Reading a minibinder's interface with ribonucleoside-diphosphate reductase

The starting design is a 71-residue minibinder that lays its second helix across a largely nonpolar, helical face of ribonucleoside-diphosphate reductase from Micromonosporaceae.

Target sequence: MKIAESAVIRAVPRMRAGYTMEVRLGAETATLTAGALPDGRLGEVALRSGKHGSTLAGLTDAFSTAVTVALGHGAPLGVIAEELRGARFAPSGHTDDHEIATTSSVVDYVARRLTADFPLD

Starting binder: EERRRRFAFEDDDALPPLLYLLFRLLRILYYYIRNNSKGSKHHPTGGASSSDAIRVVFRLYRDLYERFFDA

Here is the predicted structure of the unmutated complex.
């Protein structure tokens, strides 16, 4: 379910500059924050998954930092997303995102979600 | 007690896929840090704009290494 959909219906463009959403992937929940730059390009990513202190939580924190810094130094979203697509690891499986019914990993989901929402370059 | 800290690292093939992916992302990040500096042509040698990003890269690399390879 896209949490921000009702806000998009009634929001001015500035309120659509980014979002925070929750998604279920298999038995786990992940939180994705995506921040847009003024021109609409992706500028910030924060992915949280896994229990506090867990290896998954630590890795998704490192992932968020690496992607955000790369975007800030000119790495195109398309290049980042190609590296992420198809990755296979838990949590995976069915999602509650109607546009992305199944995914092979949380980063595969993120790649597909972000490339649908933001310009690739 | 069965706490989940099971990362006894026994085989090279046993690296968690996300960890391997993160190392690949760090290489992409480093590439763009360097190319973006060259893309501006006259990177100010007195400036520290790219050095902060490089420090993030090394910190992430060290944090990942310590989490999975600390011996």
């Amino acid at each position: 379910m896209k949490i921000a959909e009702s806000a998009v219906i009634r929001a001015v463009p500035r309120m659509r500059a980014g979002y925070t959403m929750e998604v279920r992937l298999g038995a786990e929940t992940a939180t994705l924050t995506a921040g847009a730059l003024p021109d609409g390009r992706l500028g910030e990513v924060a992915l949280r998954s896994g229990k506090h202190g867990s290896t998954l939580a630590g890795l998704t924190d490192a992932f968020s930092t690496a992607v955000t810094v790369a975007l800030g130094h000119g790495a195109p979203l398309g290049v980042i997303a190609e590296e992420l697509r198809g990755a296979r690891f838990a949590p995976s499986g069915h999602t509650d995102d109607h546009e992305i019914a199944t995914t092979s990993s949380v980063v595969d989901y993120v790649a597909r979600r972000l490339t649908a929402d933001f310009p690739l370059d | 007690e069965e706490r989940r800290r099971r990362f006894a690292f026994e085989d090279d093939d046993a690296l968690p896929p996300l960890l391997y992916l993160l190392f690949r992302l760090l290489r992409i990040l480093y590439y763009y840090i360097r190319n973006n500096s060259k893309g501006s042509k006259h990177h100010p040698t007195g400036g520290a704009s790219s050095s902060d990003a490089i420090r993030v890269v090394f910190r992430l690399y060290r944090d990942l290494y310590e989490r999975f390879f600390d011996a």

The binder's Leu18, Leu22, Leu25 and Leu29 cover a strip running from target Phe89 and Leu59 past Phe63 to Ala70. Binder Arg24 forms a salt bridge with target Glu83, and the fourth helix adds contacts alongside. All structures and changes in binding described here are computed, not measured. Each variant makes replacements in the incumbent, the best binder so far, and is compared with it.

What happens on changing isoleucine 28 to histidine and leucine 29 to tryptophan? Ile28 rests on target Glu83, and Leu29 on target Val69 and Ala70. The variant is a far poorer predicted binder and is dropped. It has no reliable pose, perhaps because tryptophan is too bulky for this close approach of helices, though the histidine may contribute.

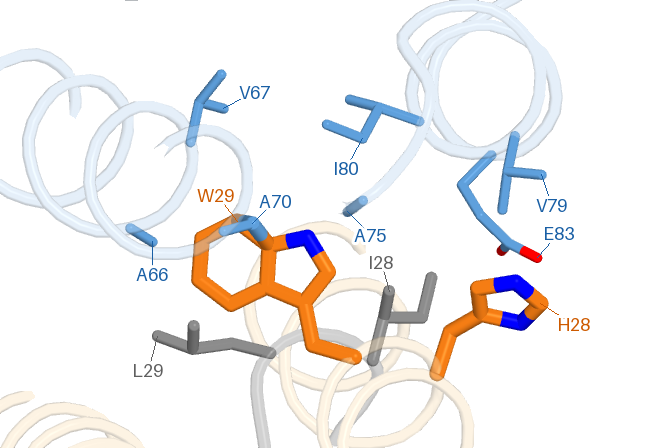
Leucine 29 to tryptophan and isoleucine 28 to histidine near target Ala70 and Glu83, with old side chains gray, new ones orange and target residues blue. Throughout, dashed lines are the polar contacts of just the one model drawn; a bond that most other predictions lack is treated as absent in the text.

How about valine 57 to leucine with arginine 67 to glutamate? Val57 has no lasting contact, while Arg67 grazes target Ser54, Thr55 and Gly58. Predicted affinity increases, and this becomes the incumbent. Leu57 reaches target Ala66 and Glu67 sits clear, so the longer nonpolar side chain may fill a gap, although neither replacement is tested alone.

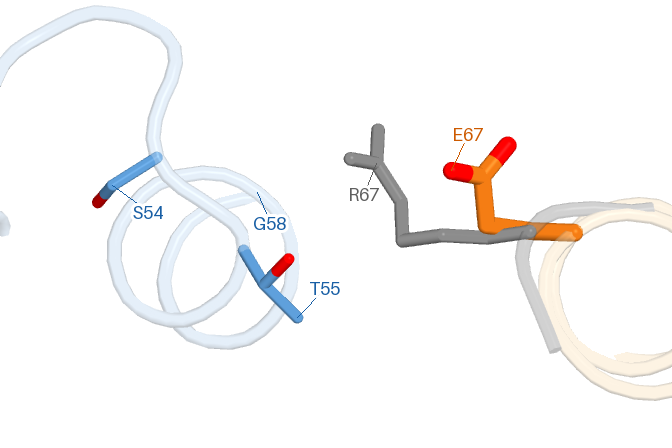
Arginine 67 to glutamate beside target Ser54, Thr55 and Gly58.

What follows from leucine 29 to alanine and isoleucine 33 to valine? Leu29 now touches target Ala66, Ala70 and Ile80, and Ile33 touches target Ala70 and His73. The result is a better predicted binder, and both replacements are kept. Ala29 retains target Ala70, Val33 retains His73, and the pose shifts, bringing binder Leu22 onto target Ala62 and Leu25 onto Leu84. Smaller side chains plausibly let the helix settle more comfortably.

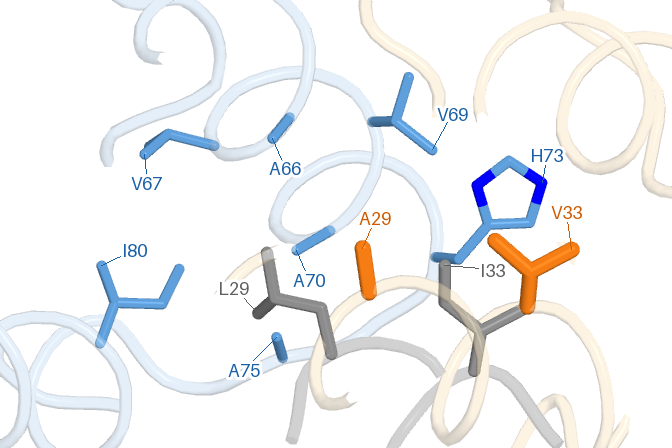
Leucine 29 to alanine and isoleucine 33 to valine near target Ala66, Ala70 and His73.

Consider leucine 26 to tyrosine, serine 49 to proline and leucine 64 to tyrosine: what is the effect? Leu26 brushes target Ala66, Ser49 brushes His73, and Leu64 lies against Ala62. Predicted affinity decreases sharply, so the incumbent stays. Tyr64 hydrogen-bonds to the backbone of target Gly58, but binder Leu22 and Phe68 lose target Leu59. The new rings may crowd the interface, or proline may disturb the fourth helix.

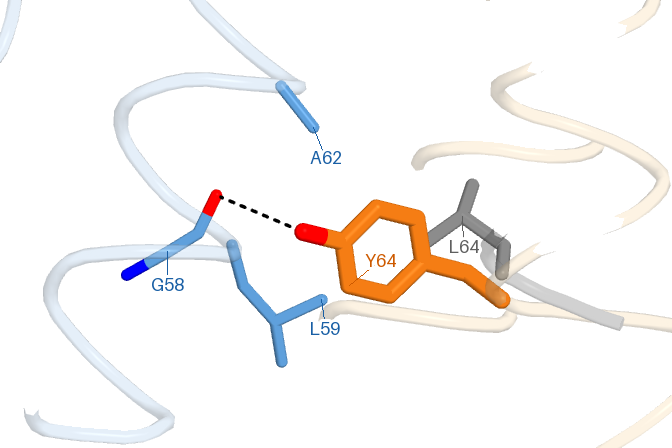
Leucine 64 to tyrosine beside target Gly58, Leu59 and Ala62.

Where do arginine 24 to tyrosine, threonine 45 to tyrosine and phenylalanine 68 to isoleucine lead? Arg24 pairs with target Glu83, Thr45 is free of the target, and Phe68 covers target Thr55 and Leu59. This is a poorer predicted binder and is set aside. Tyr45 finds a patch around target Glu44 and Thr68, but Tyr24 cannot form the salt bridge and Ile68 loses contact. Those losses probably outweigh the gain.

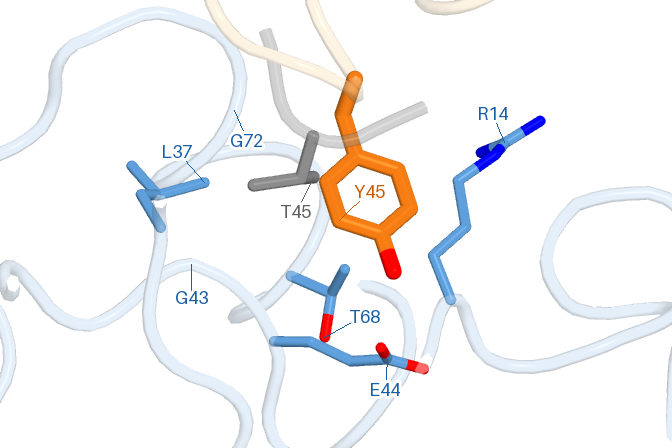
Threonine 45 to tyrosine among target Gly43, Glu44, Thr68 and Gly72.

What comes of histidine 43 to lysine and serine 50 to glutamine? His43 has no consistent contact, and Ser50 skims target His73. Predicted affinity is essentially unchanged, and the incumbent stands. Lys43 only grazes target Arg41 and Gly72, and Gln50 still skims His73, contacts presumably too light to matter.

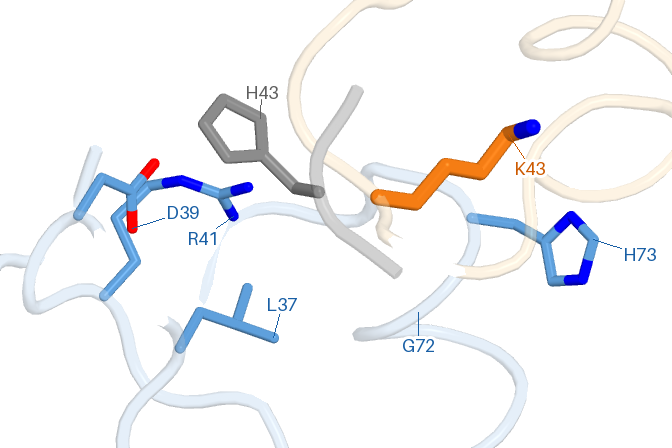
Histidine 43 to lysine near target Arg41 and Gly72.

How does the design respond to leucine 18 to phenylalanine and threonine 45 to alanine? Leu18 sits against target Leu59 and Phe89, while Thr45 is unengaged. The variant is a comparable predicted binder and is not kept. Phe18 additionally reaches target Thr60, Phe63 and Val107. This hollow seems to accept a ring, though leucine may already fill it adequately.

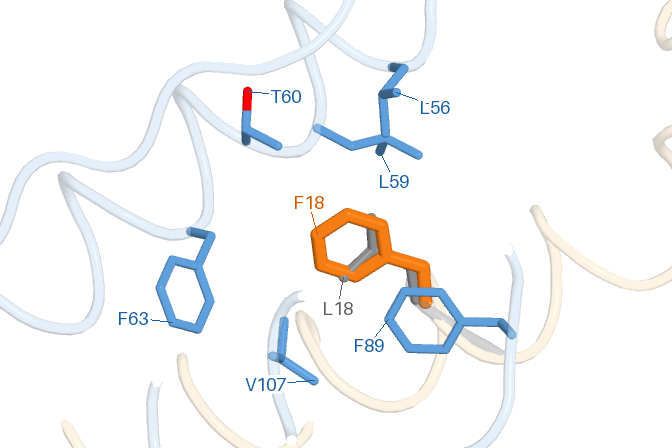
Leucine 18 to phenylalanine among target Leu59, Phe63, Phe89 and Val107.

What results from glutamate 10 to leucine, proline 17 to glycine and leucine 60 to arginine? Glu10 is off the target, Pro17 leans on target Phe89, and Leu60 on Ala62 and Thr65. Predicted affinity increases, and all three pass into the new incumbent. The new residues make little or no contact, but the pose shifts: binder Ala14 meets target Phe89, Leu26 meets Ala66, and Ser50 hydrogen-bonds to His73. Some contacts of binder Leu21 and Leu22 are lost. The benefit probably comes from the overall reseating.

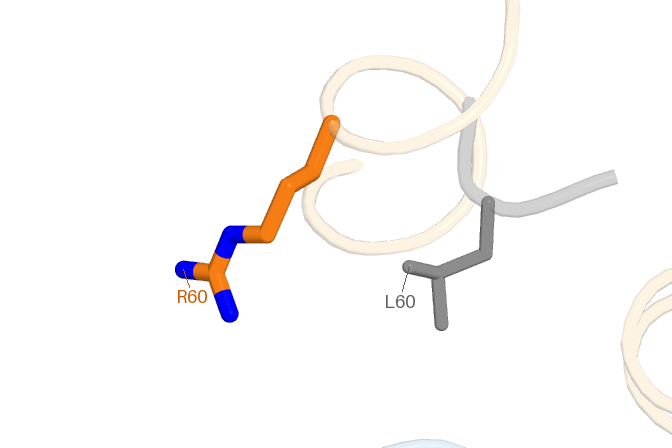
Leucine 60 to arginine, with the old binder laid onto the new pose and no target residue close enough to draw.

What about tyrosine 20 to arginine and serine 37 to valine? Neither original residue holds a contact with the target. The pair gives a poorer predicted binder and is discarded. Arg20 stays clear and Val37 just brushes target His73, so the contacts do not explain the decline.

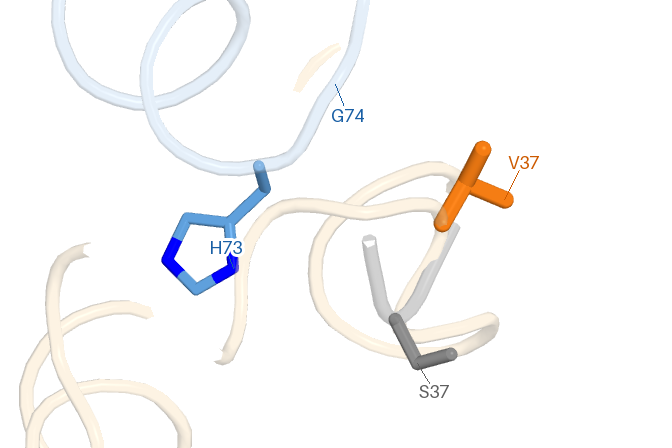
Serine 37 to valine near target His73 and Gly74, with the old binder laid onto the new pose.

How do leucine 15 to glutamine, leucine 21 to lysine and tyrosine 61 to phenylalanine fare? Leu15 touches target Thr55 and Leu56, and Leu21 touches Val107. Tyr61 lies on target Leu59 and hydrogen-bonds to the Gly58 backbone. Predicted affinity decreases steeply, leaving the incumbent in place. The pose shifts and Lys21 gains a salt bridge to target Glu83, but Gln15 and Phe61 disengage. Charge pairing apparently cannot make up for the lost nonpolar cover and tyrosine hydroxyl.

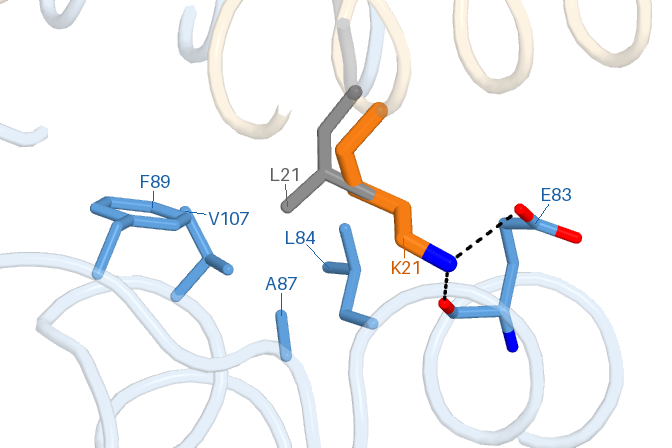
Leucine 21 to lysine near target Glu83, Ala87 and Val107.

What is the effect of aspartate 11 to arginine with phenylalanine 68 to valine? Asp11 shares a backbone hydrogen bond with target Arg88, and Phe68 no longer engages the target in this pose. Predicted affinity holds level, and the incumbent remains. Neither new residue makes a lasting contact, suggesting that this backbone bond is dispensable.

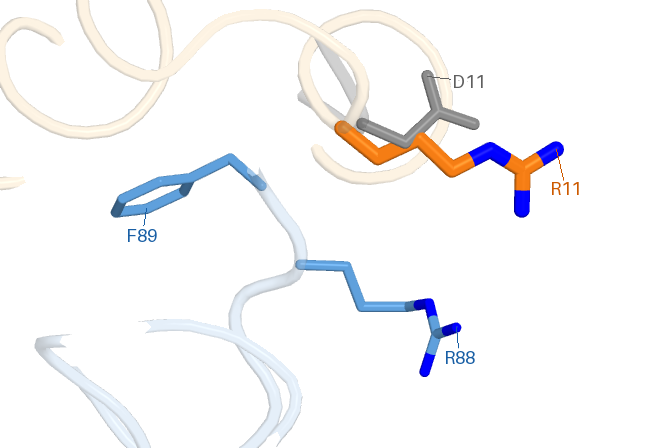
Aspartate 11 to arginine beside target Arg88 and Phe89.

And alanine 14 to glutamine with asparagine 36 to phenylalanine? Ala14 rests on target Phe89, and Asn36 on His73. The variant is neither a better nor a poorer predicted binder, so it is passed over. Gln14 adds target Leu56, Ala90 and Pro91, while Phe36 stays on His73. Extra contact at these edges seems to earn little.

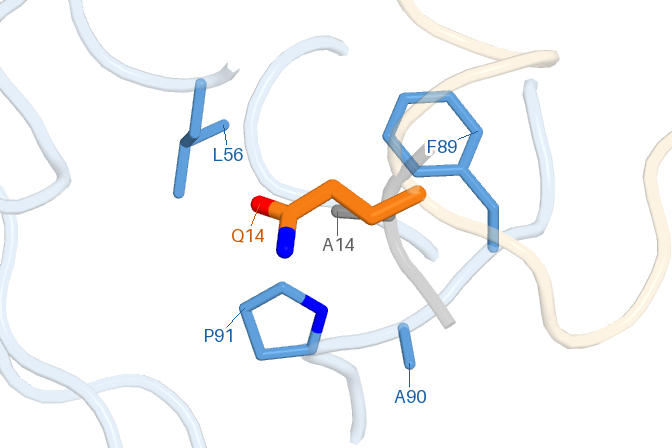
Alanine 14 to glutamine among target Leu56, Phe89, Ala90 and Pro91.

What happens with glutamate 1 to glycine and tyrosine 65 to lysine? Both original residues lack regular contact with the target. The outcome is a much poorer predicted binder, which is dropped. The new residues make no contact either, leaving the loss unexplained at the interface. Tyr65 might support the binder's own fold.

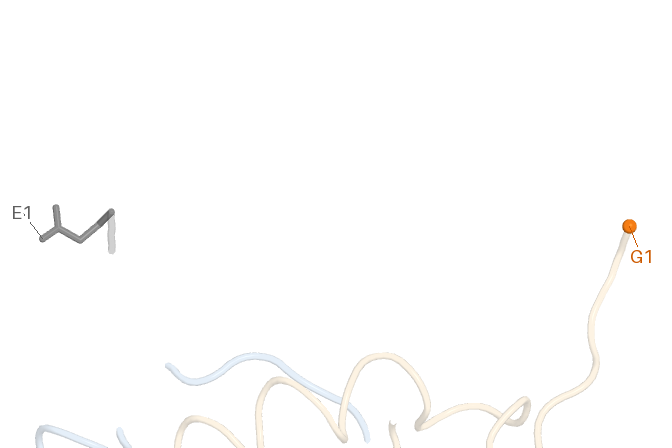
Glutamate 1 to glycine, with the old binder laid onto the new pose and no target residue near enough to show.

How does aspartate 11 to arginine do alongside leucine 21 to alanine? Asp11 has its backbone bond to target Arg88, and Leu21 meets Val107. Predicted affinity stays about the same, as does the choice of incumbent. Arg11 bonds through its backbone to target Ala90 instead, and Ala21 still reaches Val107, so a small nonpolar side chain appears sufficient there.

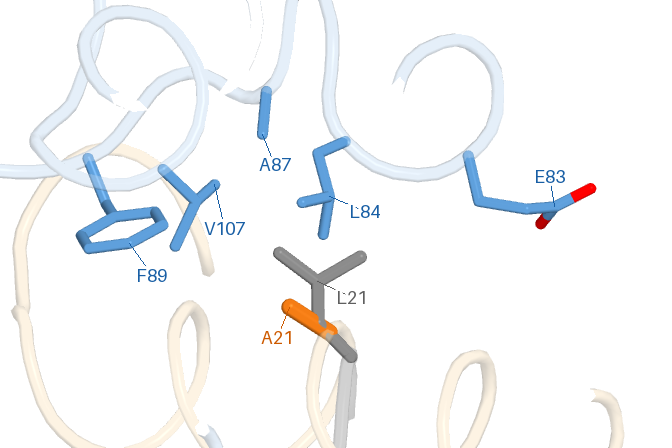
Leucine 21 to alanine near target Leu84, Phe89 and Val107.

What do leucine 25 to glutamine, isoleucine 28 to leucine and tyrosine 32 to phenylalanine bring? Leu25 touches target Phe63 and Leu84, Ile28 touches Val79 and Glu83, and Tyr32 spans His73 to Pro76. The variant is a similar predicted binder and is not adopted. Gln25 keeps its partners and adds target Val67, Leu28 trades Glu83 for Ile80, and Phe32 covers the same stretch. Preserved shape may explain the tolerance, with the ring mattering more than its hydroxyl.

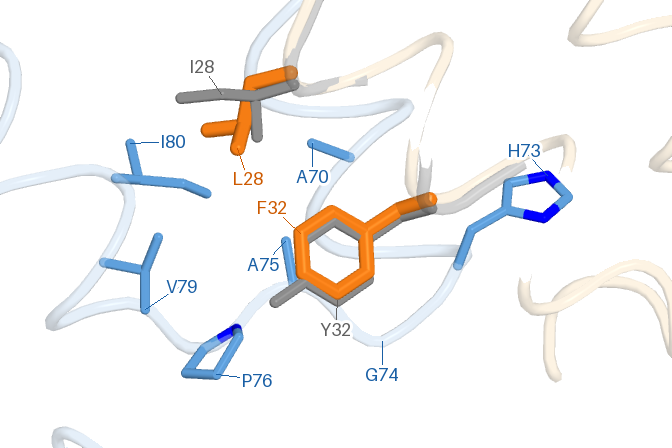
Tyrosine 32 to phenylalanine and isoleucine 28 to leucine along target His73 to Pro76, Val79 and Ile80.

What if tyrosine 20 to arginine is paired with glycine 46 to valine? Tyr20 is away from the target, and Gly46 grazes target His73. Predicted affinity decreases, and the incumbent stays. Val46 presses on His73 while Arg20 again makes no contact. Both variants carrying Arg20 decline, which casts suspicion on it, though valine could also strain the binder's loop.

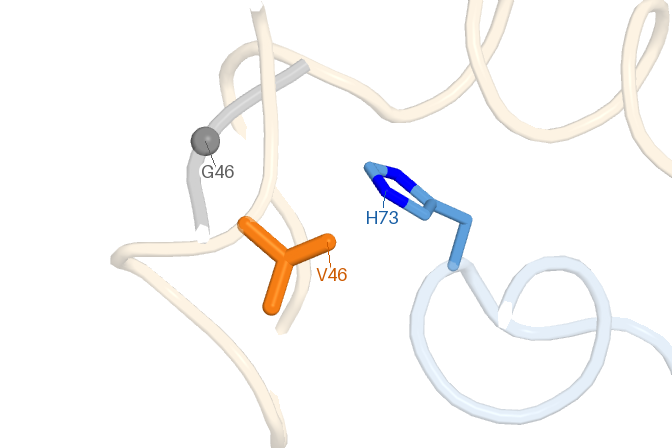
Glycine 46 to valine beside target His73.

What follows from alanine 14 to glutamate and glycine 39 to alanine? Ala14 lies on target Phe89, and Gly39 skims Gly72 and His73. This yields a poorer predicted binder, which is not retained. Glu14 touches target Phe89 and Ala90, Ala39 loses contact, and binder Leu26 leaves target Ala66. Since glutamine is tolerated at position 14, charge beside a nonpolar ring is a likelier problem than size, although Ala39 could be responsible.

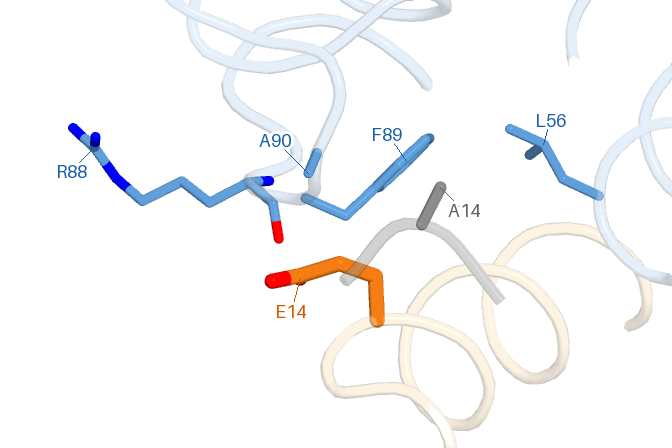
Alanine 14 to glutamate near target Phe89 and Ala90.

How do arginine 24 to lysine and asparagine 36 to phenylalanine compare? Arg24 bridges to target Glu83, and Asn36 touches His73. There is no clear change in predicted affinity, so the incumbent holds. Lys24 preserves the salt bridge and Phe36 stays on His73, suggesting that either positive side chain serves.

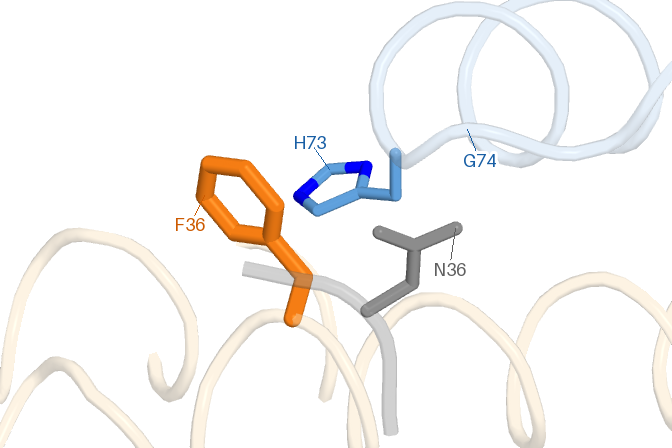
Asparagine 36 to phenylalanine beside target His73 and Gly74.

What comes of aspartate 11 to serine and alanine 29 to aspartate? Asp11 bonds to the backbone of target Arg88, and Ala29 sits against Ala70. Predicted affinity decreases greatly, and the variant is discarded. No dependable pose emerges. Position 11 tolerates arginine, so the likelier cause is burying the charge of Asp29 against a nonpolar surface.

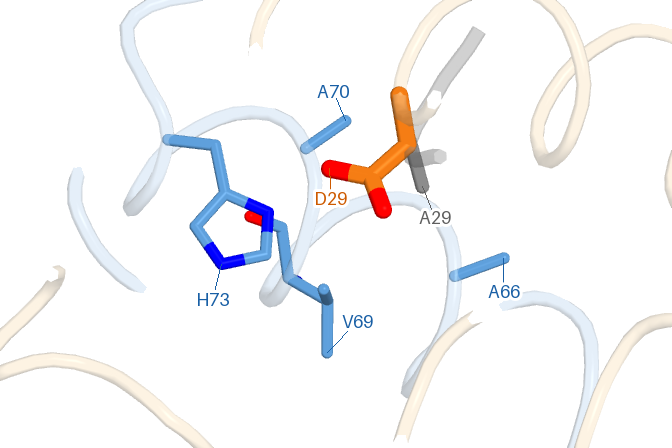
Alanine 29 to aspartate near target Ala66, Val69, Ala70 and His73.

The best design overall is the incumbent from the eighth variant, carrying Leu10, Gly17, Ala29, Val33, Leu57, Arg60 and Glu67. It is a far better predicted binder than the start, with a confidently modelled interface.

Final binder: EERRRRFAFLDDDALPGLLYLLFRLLRIAYYYVRNNSKGSKHHPTGGASSSDAIRVLFRRYRDLYEEFFDA

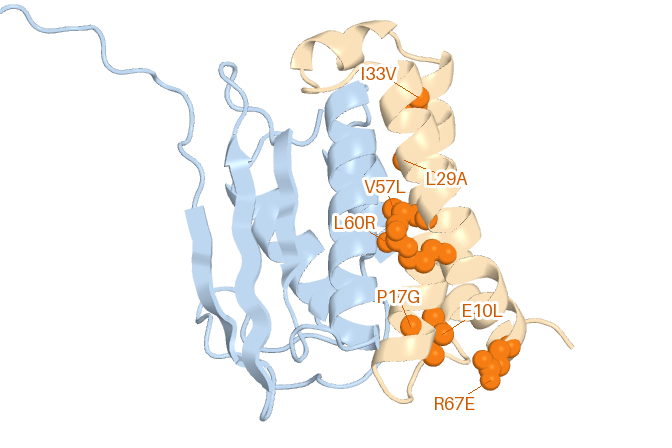
The whole final complex, with the target pale blue, the binder pale orange and side chains that differ from the start as orange spheres.

The predictions favor a mostly nonpolar second helix, with binder Leu15, Leu18, Leu19, Leu22 and Leu25 covering the target from Leu56 and Leu59 to Phe63, Leu84 and Phe89. They favor small side chains at binder positions 29 and 33, facing target Ala70 and His73, an aromatic ring at 32 along His73 to Pro76, and a positive charge at 24 for Glu83. On the binder's fourth helix, Leu57 lies against target Ala62 and Thr65, while Tyr61 offers its hydroxyl to the Gly58 backbone. Binder positions 11 and 36 look permissive, 18 accepts a ring, and 25 accepts glutamine.

Because the replacements come in groups, the cautions are inferences: avoid bulk or charge at binder position 29, charge at 14 or 21, a polar residue at 15, and the loss of tyrosine at 20, 61 or 65. Added contacts alone do not reliably increase predicted affinity, and how the whole helix seats appears to matter more.